Fitting a minibinder to a DUF4367 protein

A tryptophan sits on a strand of the target, a DUF4367 domain-containing protein from Bacillota, in a site that mixes hydrophobic side chains with polar and charged ones. A 65-residue minibinder lays its second and third helices across this surface. All the structures here are computer models of the two proteins together, and every binding outcome is predicted from them rather than measured.

Target sequence: MGTYVEKPSLKVDWEQYADHATNDSMVKRGINQEMVDSYVANGKALSQGNGKYAFVSRDGVAVVTSNGKLVTTWSSANFDANMLEIVDKLFGKGK

Starting binder: MSEEELKEKLRKAMETGDPEALLEVFGEFMAMADSEVDDDGDIDAYAKKADKAFEMFQKALKELK

Predicted starting complex, target first:
């Protein structure tokens, strides 16, 4: 699907956060829980189907299930120049 | 949806320069990963496919630029 949706009242449930692959990705990419929470809070929500959402913000992306489990995340440091241009245009540079 | 169909949508979105259209195509690339993992218990497999889909989107942007 990958279609814009009304932003759900969804937060990552850090009590459920025990997924080794997701935790390793956060450490490798230099991302902490506050950063992920900001991506979800500030990001545009894109439905991934089957109750999963991608939240895309200027500072990063978080993929989260409808029951609050973090799947994967990237920060803007992981964006190439083309991806940075897209998010800068969407959110306004410096905003 | 096939990778080729997604690339064509991306090319059209790039012609408009509309960042909302471009992000929608990004979401469609990411949704392709979800359609390849049909179970709610295999988050590690989905994460790997989502990582690949993100890379594919960025590569397609470079190819079509």
């Amino acid at each position: 699907m990958g279609t814009y949706v009304e932003k759900p009242s969804l937060k990552v449930d850090w009590e459920q956060y025990a997924d080794h692959a997701t935790n390793d990705s956060m450490v490798k990419r230099g991302i902490n829980q506050e950063m992920v929470d900001s991506y979800v809070a500030n990001g545009k929500a894109l439905s991934q189907g089957n109750g999963k959402y991608a939240f895309v913000s200027r500072d990063g992306v978080a993929v989260v299930t409808s029951n609050g489990k973090l799947v994967t995340t990237w920060s803007s440091a992981n964006f190439d120049a083309n991806m940075l241009e897209i998010v800068d245009k969407l959110f306004g540079k410096g905003k | 949806m096939s990778e080729e169909e997604l690339k064509e949508k991306l090319r059209k979105a790039m012609e408009t320069g509309d960042p909302e259209a471009l992000l929608e195509v990004f979401g469609e690339f990411m949704a392709m990963a979800d359609s390849e993992v049909d179970d709610d218990g295999d988050i590690d497999a989905y994460a790997k496919k989502a990582d690949k889909a993100f890379e594919m989107f960025q590569k397609a942007l470079k190819e079509l630029k």

Each mutant is made from, and compared with, the best design so far, called the template.

What happens with tyrosine in place of Ala50 and glutamine in place of Lys65? Ala50, on the binder's third helix, only grazes the target's Thr72 and Trp74. Lys65, at the binder's tail, hydrogen-bonds to target Asn82.

Prediction: The modelled interaction gets much stronger, and this mutant becomes the template. Tyr50 lies against the target's Val63, Val71 and Thr72 and hydrogen-bonds to its Gln48, while Gln65 keeps the bond to Asn82. A ring filling the space above a small alanine is the likelier explanation, though the edits are not tested separately here.

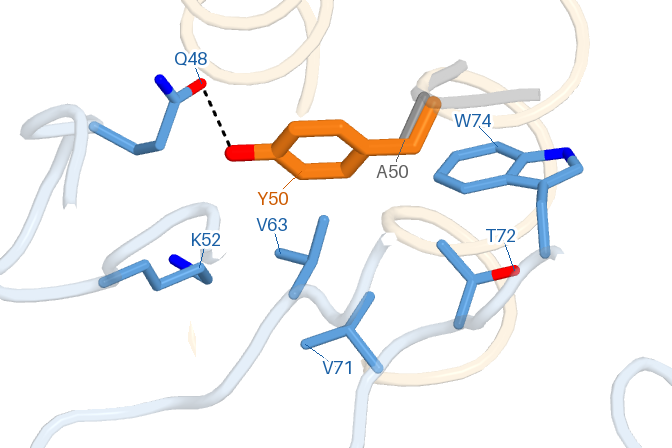
Tyrosine (orange) in place of binder Ala50 (gray), with target residues including Gln48, Val63, Val71 and Thr72 in blue. Only one of the repeated predictions is pictured each time, with dashes for its possible hydrogen bonds; the text counts only contacts that most of the models share.

How does the binder fare with phenylalanine in place of Ile43 and methionine in place of Phe54? Both are on the third helix, where Ile43 touches the target's Lys69 and Val71, and Phe54 its Trp74 and Phe79.

Prediction: The pair is expected to diminish binding sharply. Phe43 keeps target Val71 but trades Lys69 for Thr22, Ser25, Leu70 and Thr72, while Met54 keeps the same aromatic neighbours. Extra bulk at 43 may shift the binder, or the ring at 54 may be missed.

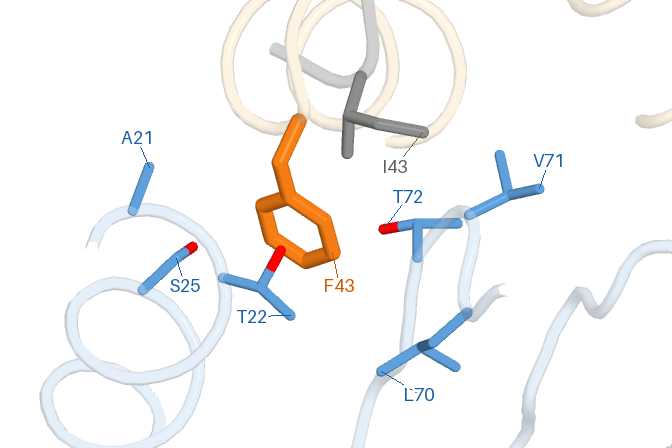
Phenylalanine in place of binder Ile43 near target Thr22, Ser25 and Val71, with the old binder laid onto the new pose.

What about methionine in place of Phe57? This third-helix ring rests against Met83 and Ile86 on a target helix.

Prediction: The modelled interaction gets far weaker. Met57 reaches target Ile86 but no longer Met83, suggesting that a slim, flexible chain cannot cover this patch as a broad ring does.

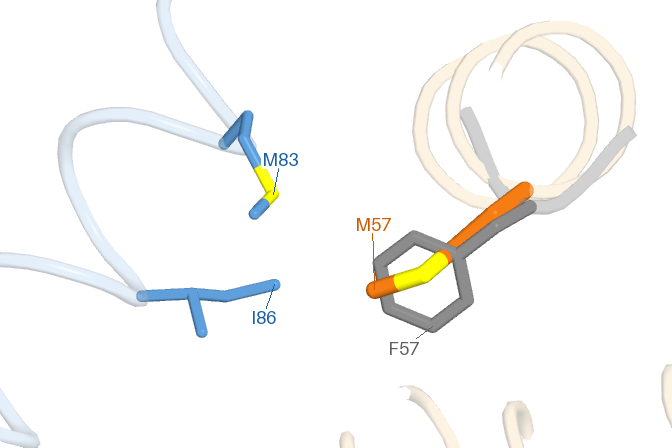
Methionine in place of binder Phe57, beside target Met83 and Ile86.

What follows from arginine in place of Ile43 and tyrosine in place of Phe54? The isoleucine meets the target's Lys69 and Val71, and the phenylalanine its Trp74 and Phe79.

Prediction: Together they greatly diminish predicted binding. Arg43 hydrogen-bonds to the backbone of target Leu70 but brings a positive charge close to Lys69. Tyr54 adds contact with target Met83 and a bond to the backbone of Asn78. Charge repulsion, or the cost of taking a hydroxyl out of water, could outweigh those additions.

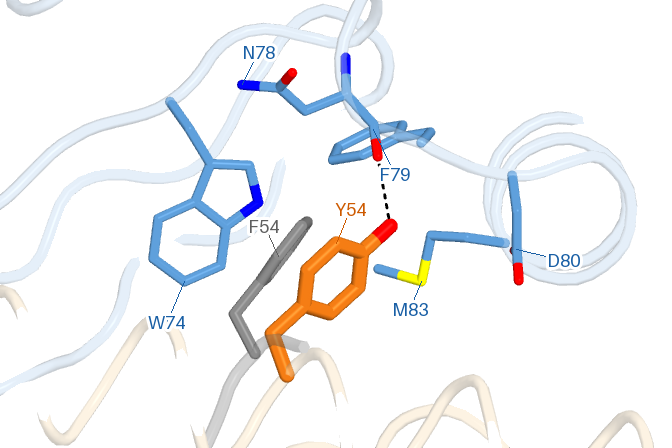
Tyrosine in place of binder Phe54, among target Trp74, Asn78, Phe79 and Met83.

What does aspartate in place of Ile43 do? This time the residue touching target Lys69 and Val71 changes alone.

Prediction: The modelled interaction gets weaker. Asp43 forms a salt bridge with target Lys69 but lets go of Val71. A charge pair near solvent probably does not repay the loss of a well-fitted hydrophobic contact.

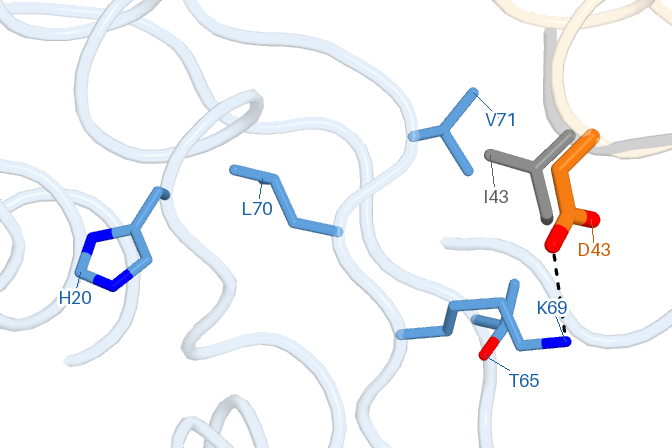
Aspartate in place of binder Ile43, near target Lys69 and Val71.

How about glutamate in place of Asp51? From the third helix, the aspartate forms a salt bridge with target Arg29 and a hydrogen bond to target Thr72.

Prediction: This edit is predicted to diminish binding severely. Glu51 finds no lasting contact with the target, although binder Asp44 now pairs with target Arg29. The charge is unchanged, so the likely problem is reach: an extra methylene puts the carboxylate out of position.

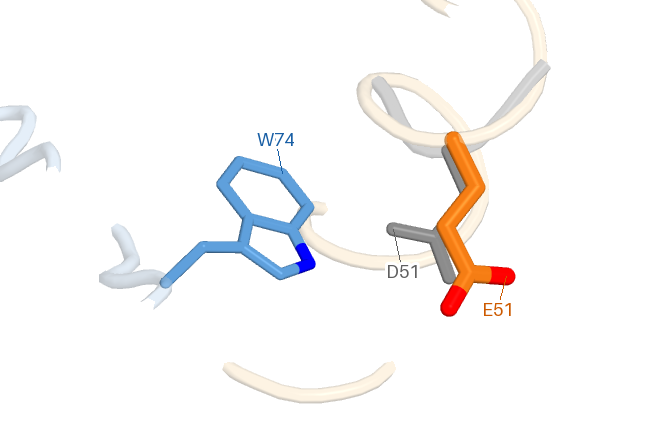
Glutamate in place of binder Asp51 with target Trp74, the old binder laid onto the new pose.

What comes of aspartate in place of Glu24 and threonine in place of Ile43? Glu24, on the second helix, hydrogen-bonds to target Thr3 and leans on Tyr4 next to it. Ile43 adjoins the target's Lys69 and Val71.

Prediction: The result is a much weaker modelled interaction. Asp24 hardly reaches the old partners, and Thr43 bonds to target Asp19 while losing Val71. Both side chains may be too short, but their shares of the loss cannot be separated.

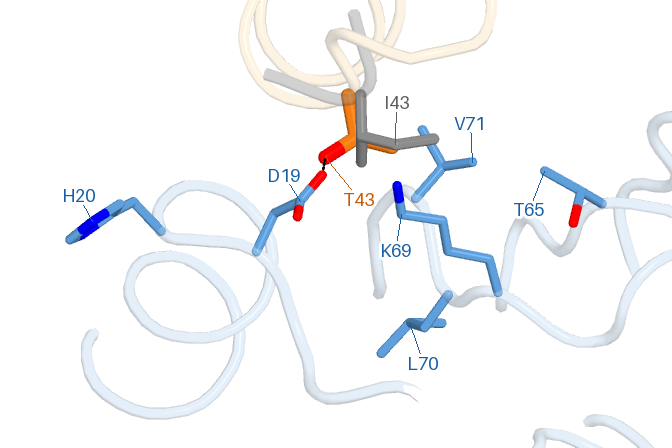
Threonine in place of binder Ile43, near target Asp19, Lys69 and Val71.

What is the effect of aspartate in place of Tyr46? This third-helix tyrosine lies along target Lys52 and hydrogen-bonds to both it and target Asn50.

Prediction: The edit diminishes predicted binding. Asp46 only brushes the target's Lys52 and Val71. Its charge suits the lysine, but it seems too short to take advantage.

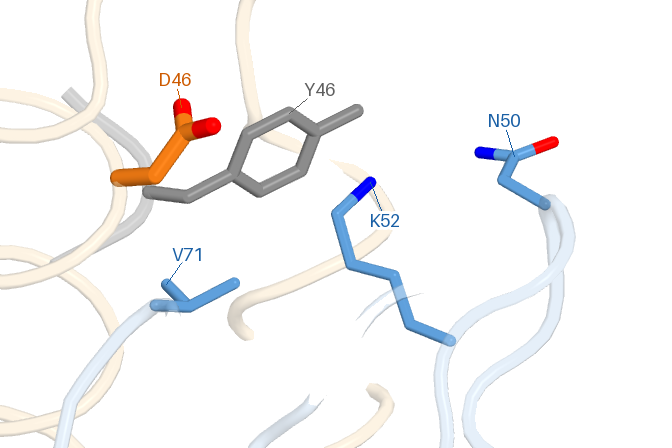
Aspartate in place of binder Tyr46, with target Asn50, Lys52 and Val71.

And arginine in place of Tyr46? The same ring, with its bonds to target Asn50 and Lys52, gives way to a long, positive chain.

Prediction: Here the modelled interaction gets far weaker. Arg46 does reach the target's Lys52 and Val71, but sets like charges side by side. That repulsion plausibly adds to the cost of losing the tyrosine.

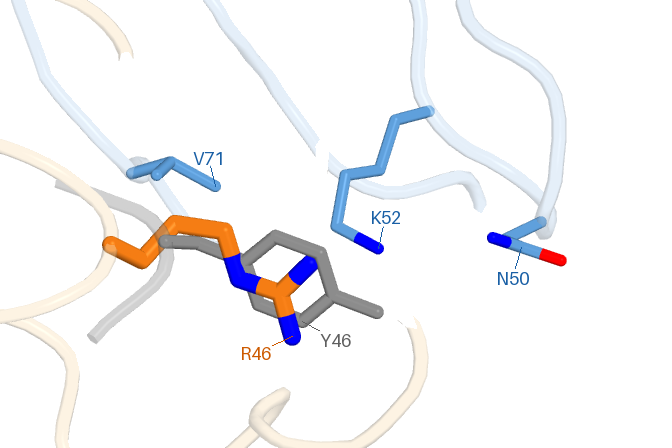
Arginine in place of binder Tyr46, with target Asn50, Lys52 and Val71.

What happens with methionine in place of Leu23? The leucine points from the second helix toward the target's Tyr4, Val56 and Leu90.

Prediction: Methionine is expected to diminish binding. It keeps those neighbours and adds target Leu46, so its contacts do not explain the result. The cost of holding a flexible chain still is one possibility.

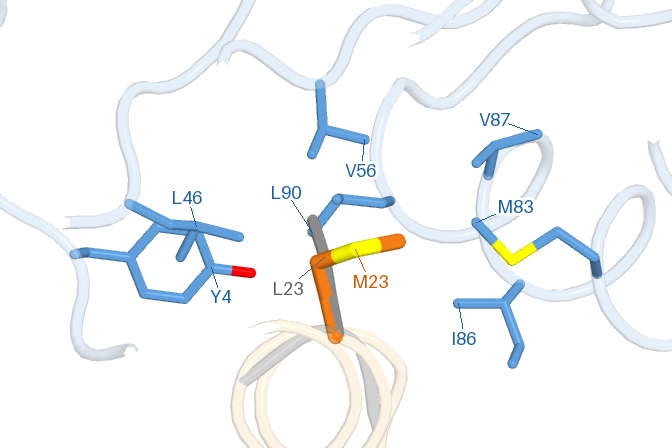
Methionine in place of binder Leu23, among target Tyr4, Leu46, Val56 and Leu90.

How does valine in place of Leu22 fare? This second-helix leucine touches target Ile86.

Prediction: The modelled interaction is essentially unchanged, and the template keeps its leucine. Val22 still meets target Ile86, which suggests that this contact does not need the longer side chain.

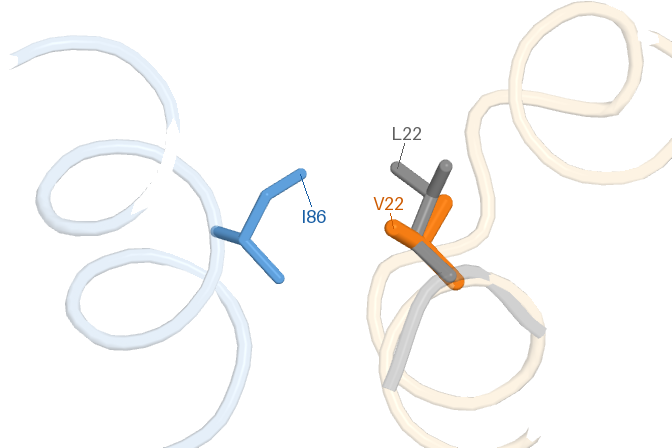
Valine in place of binder Leu22, beside target Ile86.

What about valine in place of Pro19? Near the start of the second helix, the proline nestles against the target's Ile86, Lys89 and Leu90.

Prediction: Valine is predicted to diminish binding. It touches the same residues, so the cause may lie in the backbone, since proline's rigid ring often suits the first turn of a helix.

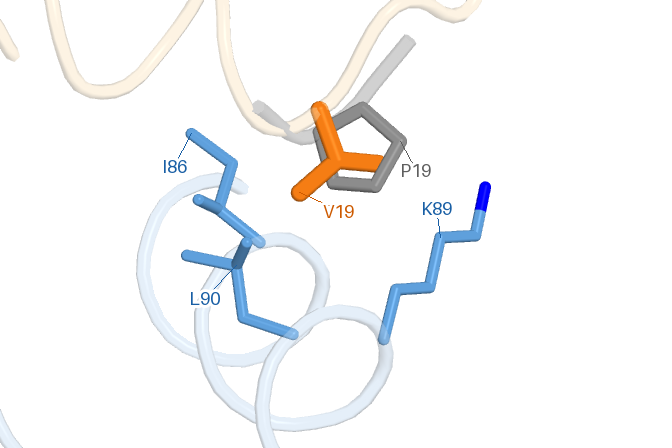
Valine in place of binder Pro19, against target Ile86, Lys89 and Leu90.

What does phenylalanine in place of Glu24 do? The glutamate contacts the target's Thr3 and Tyr4, with a hydrogen bond to the threonine.

Prediction: The modelled interaction gets weaker. Phe24 touches both residues, but its side chain cannot make the hydrogen bond. This spot near the start of the target chain may prefer a long polar group to a greasy ring.

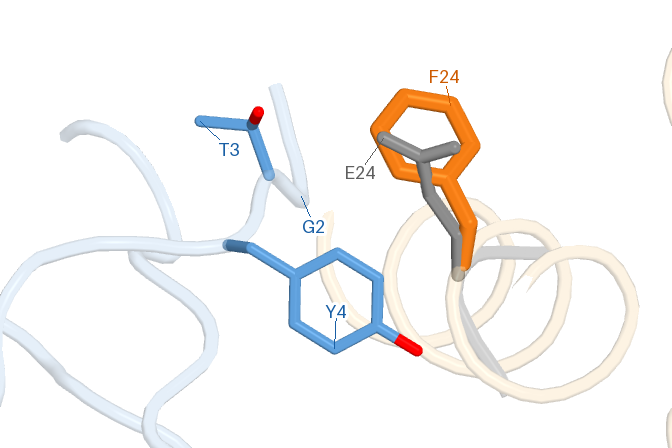
Phenylalanine in place of binder Glu24, near target Gly2, Thr3 and Tyr4.

What follows from phenylalanine in place of Tyr50? The tyrosine hydrogen-bonds to target Gln48 and covers the target's Val63, Val71 and Thr72.

Prediction: Removing the hydroxyl greatly diminishes predicted binding. Phe50 keeps target Val63 and Thr72 and gains Trp74, but loses Gln48 and Val71. The bond to Gln48 probably helps position the ring, which supports the idea that Tyr50 drives the first mutant's gain.

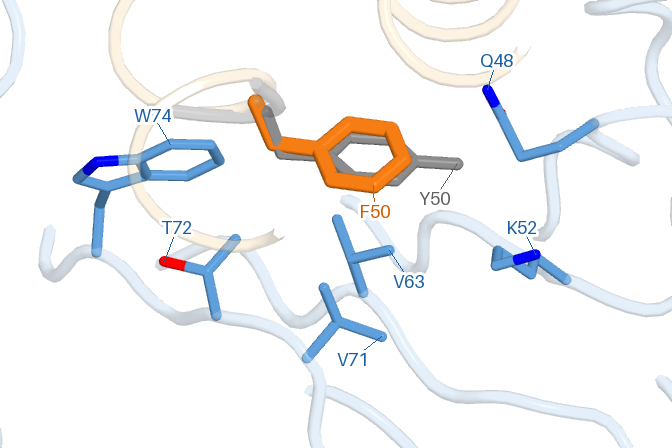
Phenylalanine in place of binder Tyr50, among target Gln48, Val63, Val71, Thr72 and Trp74.

How about isoleucine in place of Leu23? The side chain facing target Tyr4, Val56 and Leu90 keeps its size but branches closer to the backbone.

Prediction: The edit is expected to boost binding, and this mutant becomes the template. Ile23 holds the old contacts and adds the target's Met83 and Ile86. Given methionine's result, shape appears to matter in this pocket beyond being hydrophobic.

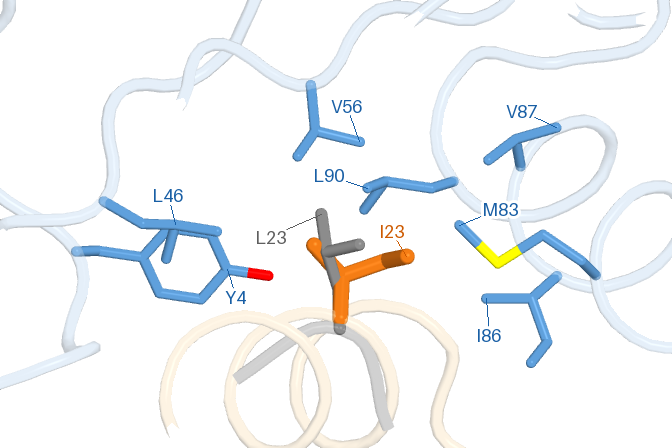
Isoleucine in place of binder Leu23, among target Tyr4, Val56, Met83, Ile86 and Leu90.

What is the effect of glutamine in place of Leu22? In the new template, the leucine still rests on target Ile86.

Prediction: The modelled interaction gets stronger, and the edit is kept. Gln22 also touches target Ile86, and binder Leu61 gains contact with target Met83. The contacts offer little explanation, though glutamine may keep its carbons against the target while offering its amide to water.

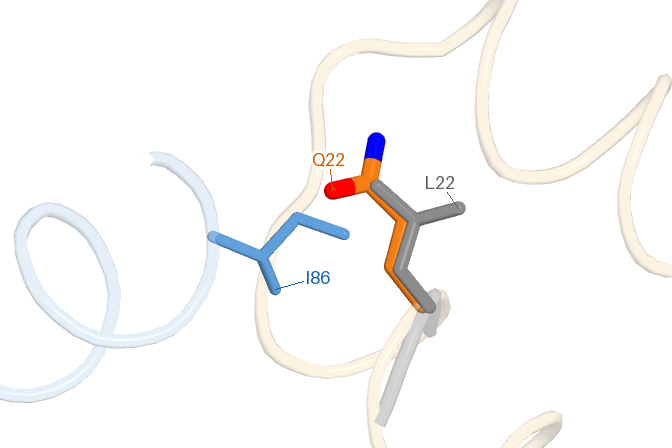
Glutamine in place of binder Leu22, beside target Ile86.

That mutant is the best design overall. It carries Gln22, Ile23, Tyr50 and Gln65, and its modelled interaction is much stronger than the starting binder's.

Final binder: MSEEELKEKLRKAMETGDPEAQIEVFGEFMAMADSEVDDDGDIDAYAKKYDKAFEMFQKALKELQ

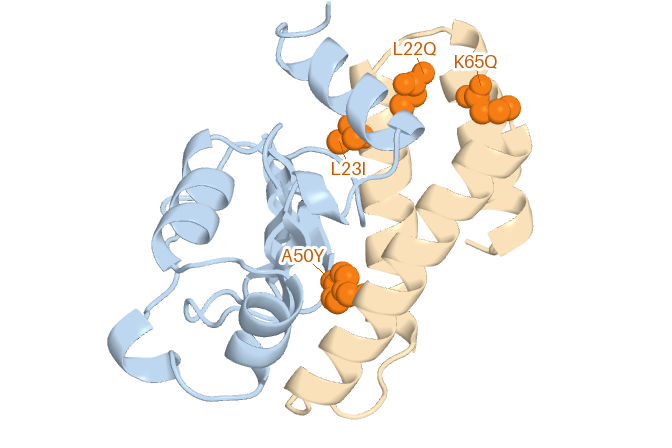
The whole final complex, with the target pale blue, the binder pale orange and the side chains that differ from the start as orange spheres.

For this target, the predictions favor a row of aromatic residues along the binder's third helix. Tyrosine at 50 covers the target's Val63 and Val71 and bonds to its Gln48, tyrosine at 46 engages its Asn50 and Lys52, and phenylalanine at 57 meets its Met83. Phenylalanine also stays at 54, beside target Trp74, though it is only ever changed alongside another edit. On the same helix, the models prefer isoleucine at 43, against target Val71, and aspartate at 51, facing target Lys28, Arg29 and Thr72.

On the binder's second helix, they favor proline at 19, isoleucine in the hydrophobic pocket at 23 and glutamate at 24. Position 22 is more forgiving, with glutamine the best of those tried.

The predictions argue against giving up the rings at binder positions 46 and 57, removing the hydroxyl at 50, lengthening the acid at 51 or using methionine at 23. They also discourage positive charge beside target Lys52 and, less certainly, Lys69. Even an opposite charge near those lysines fares poorly in the models when it displaces a side chain that already fits.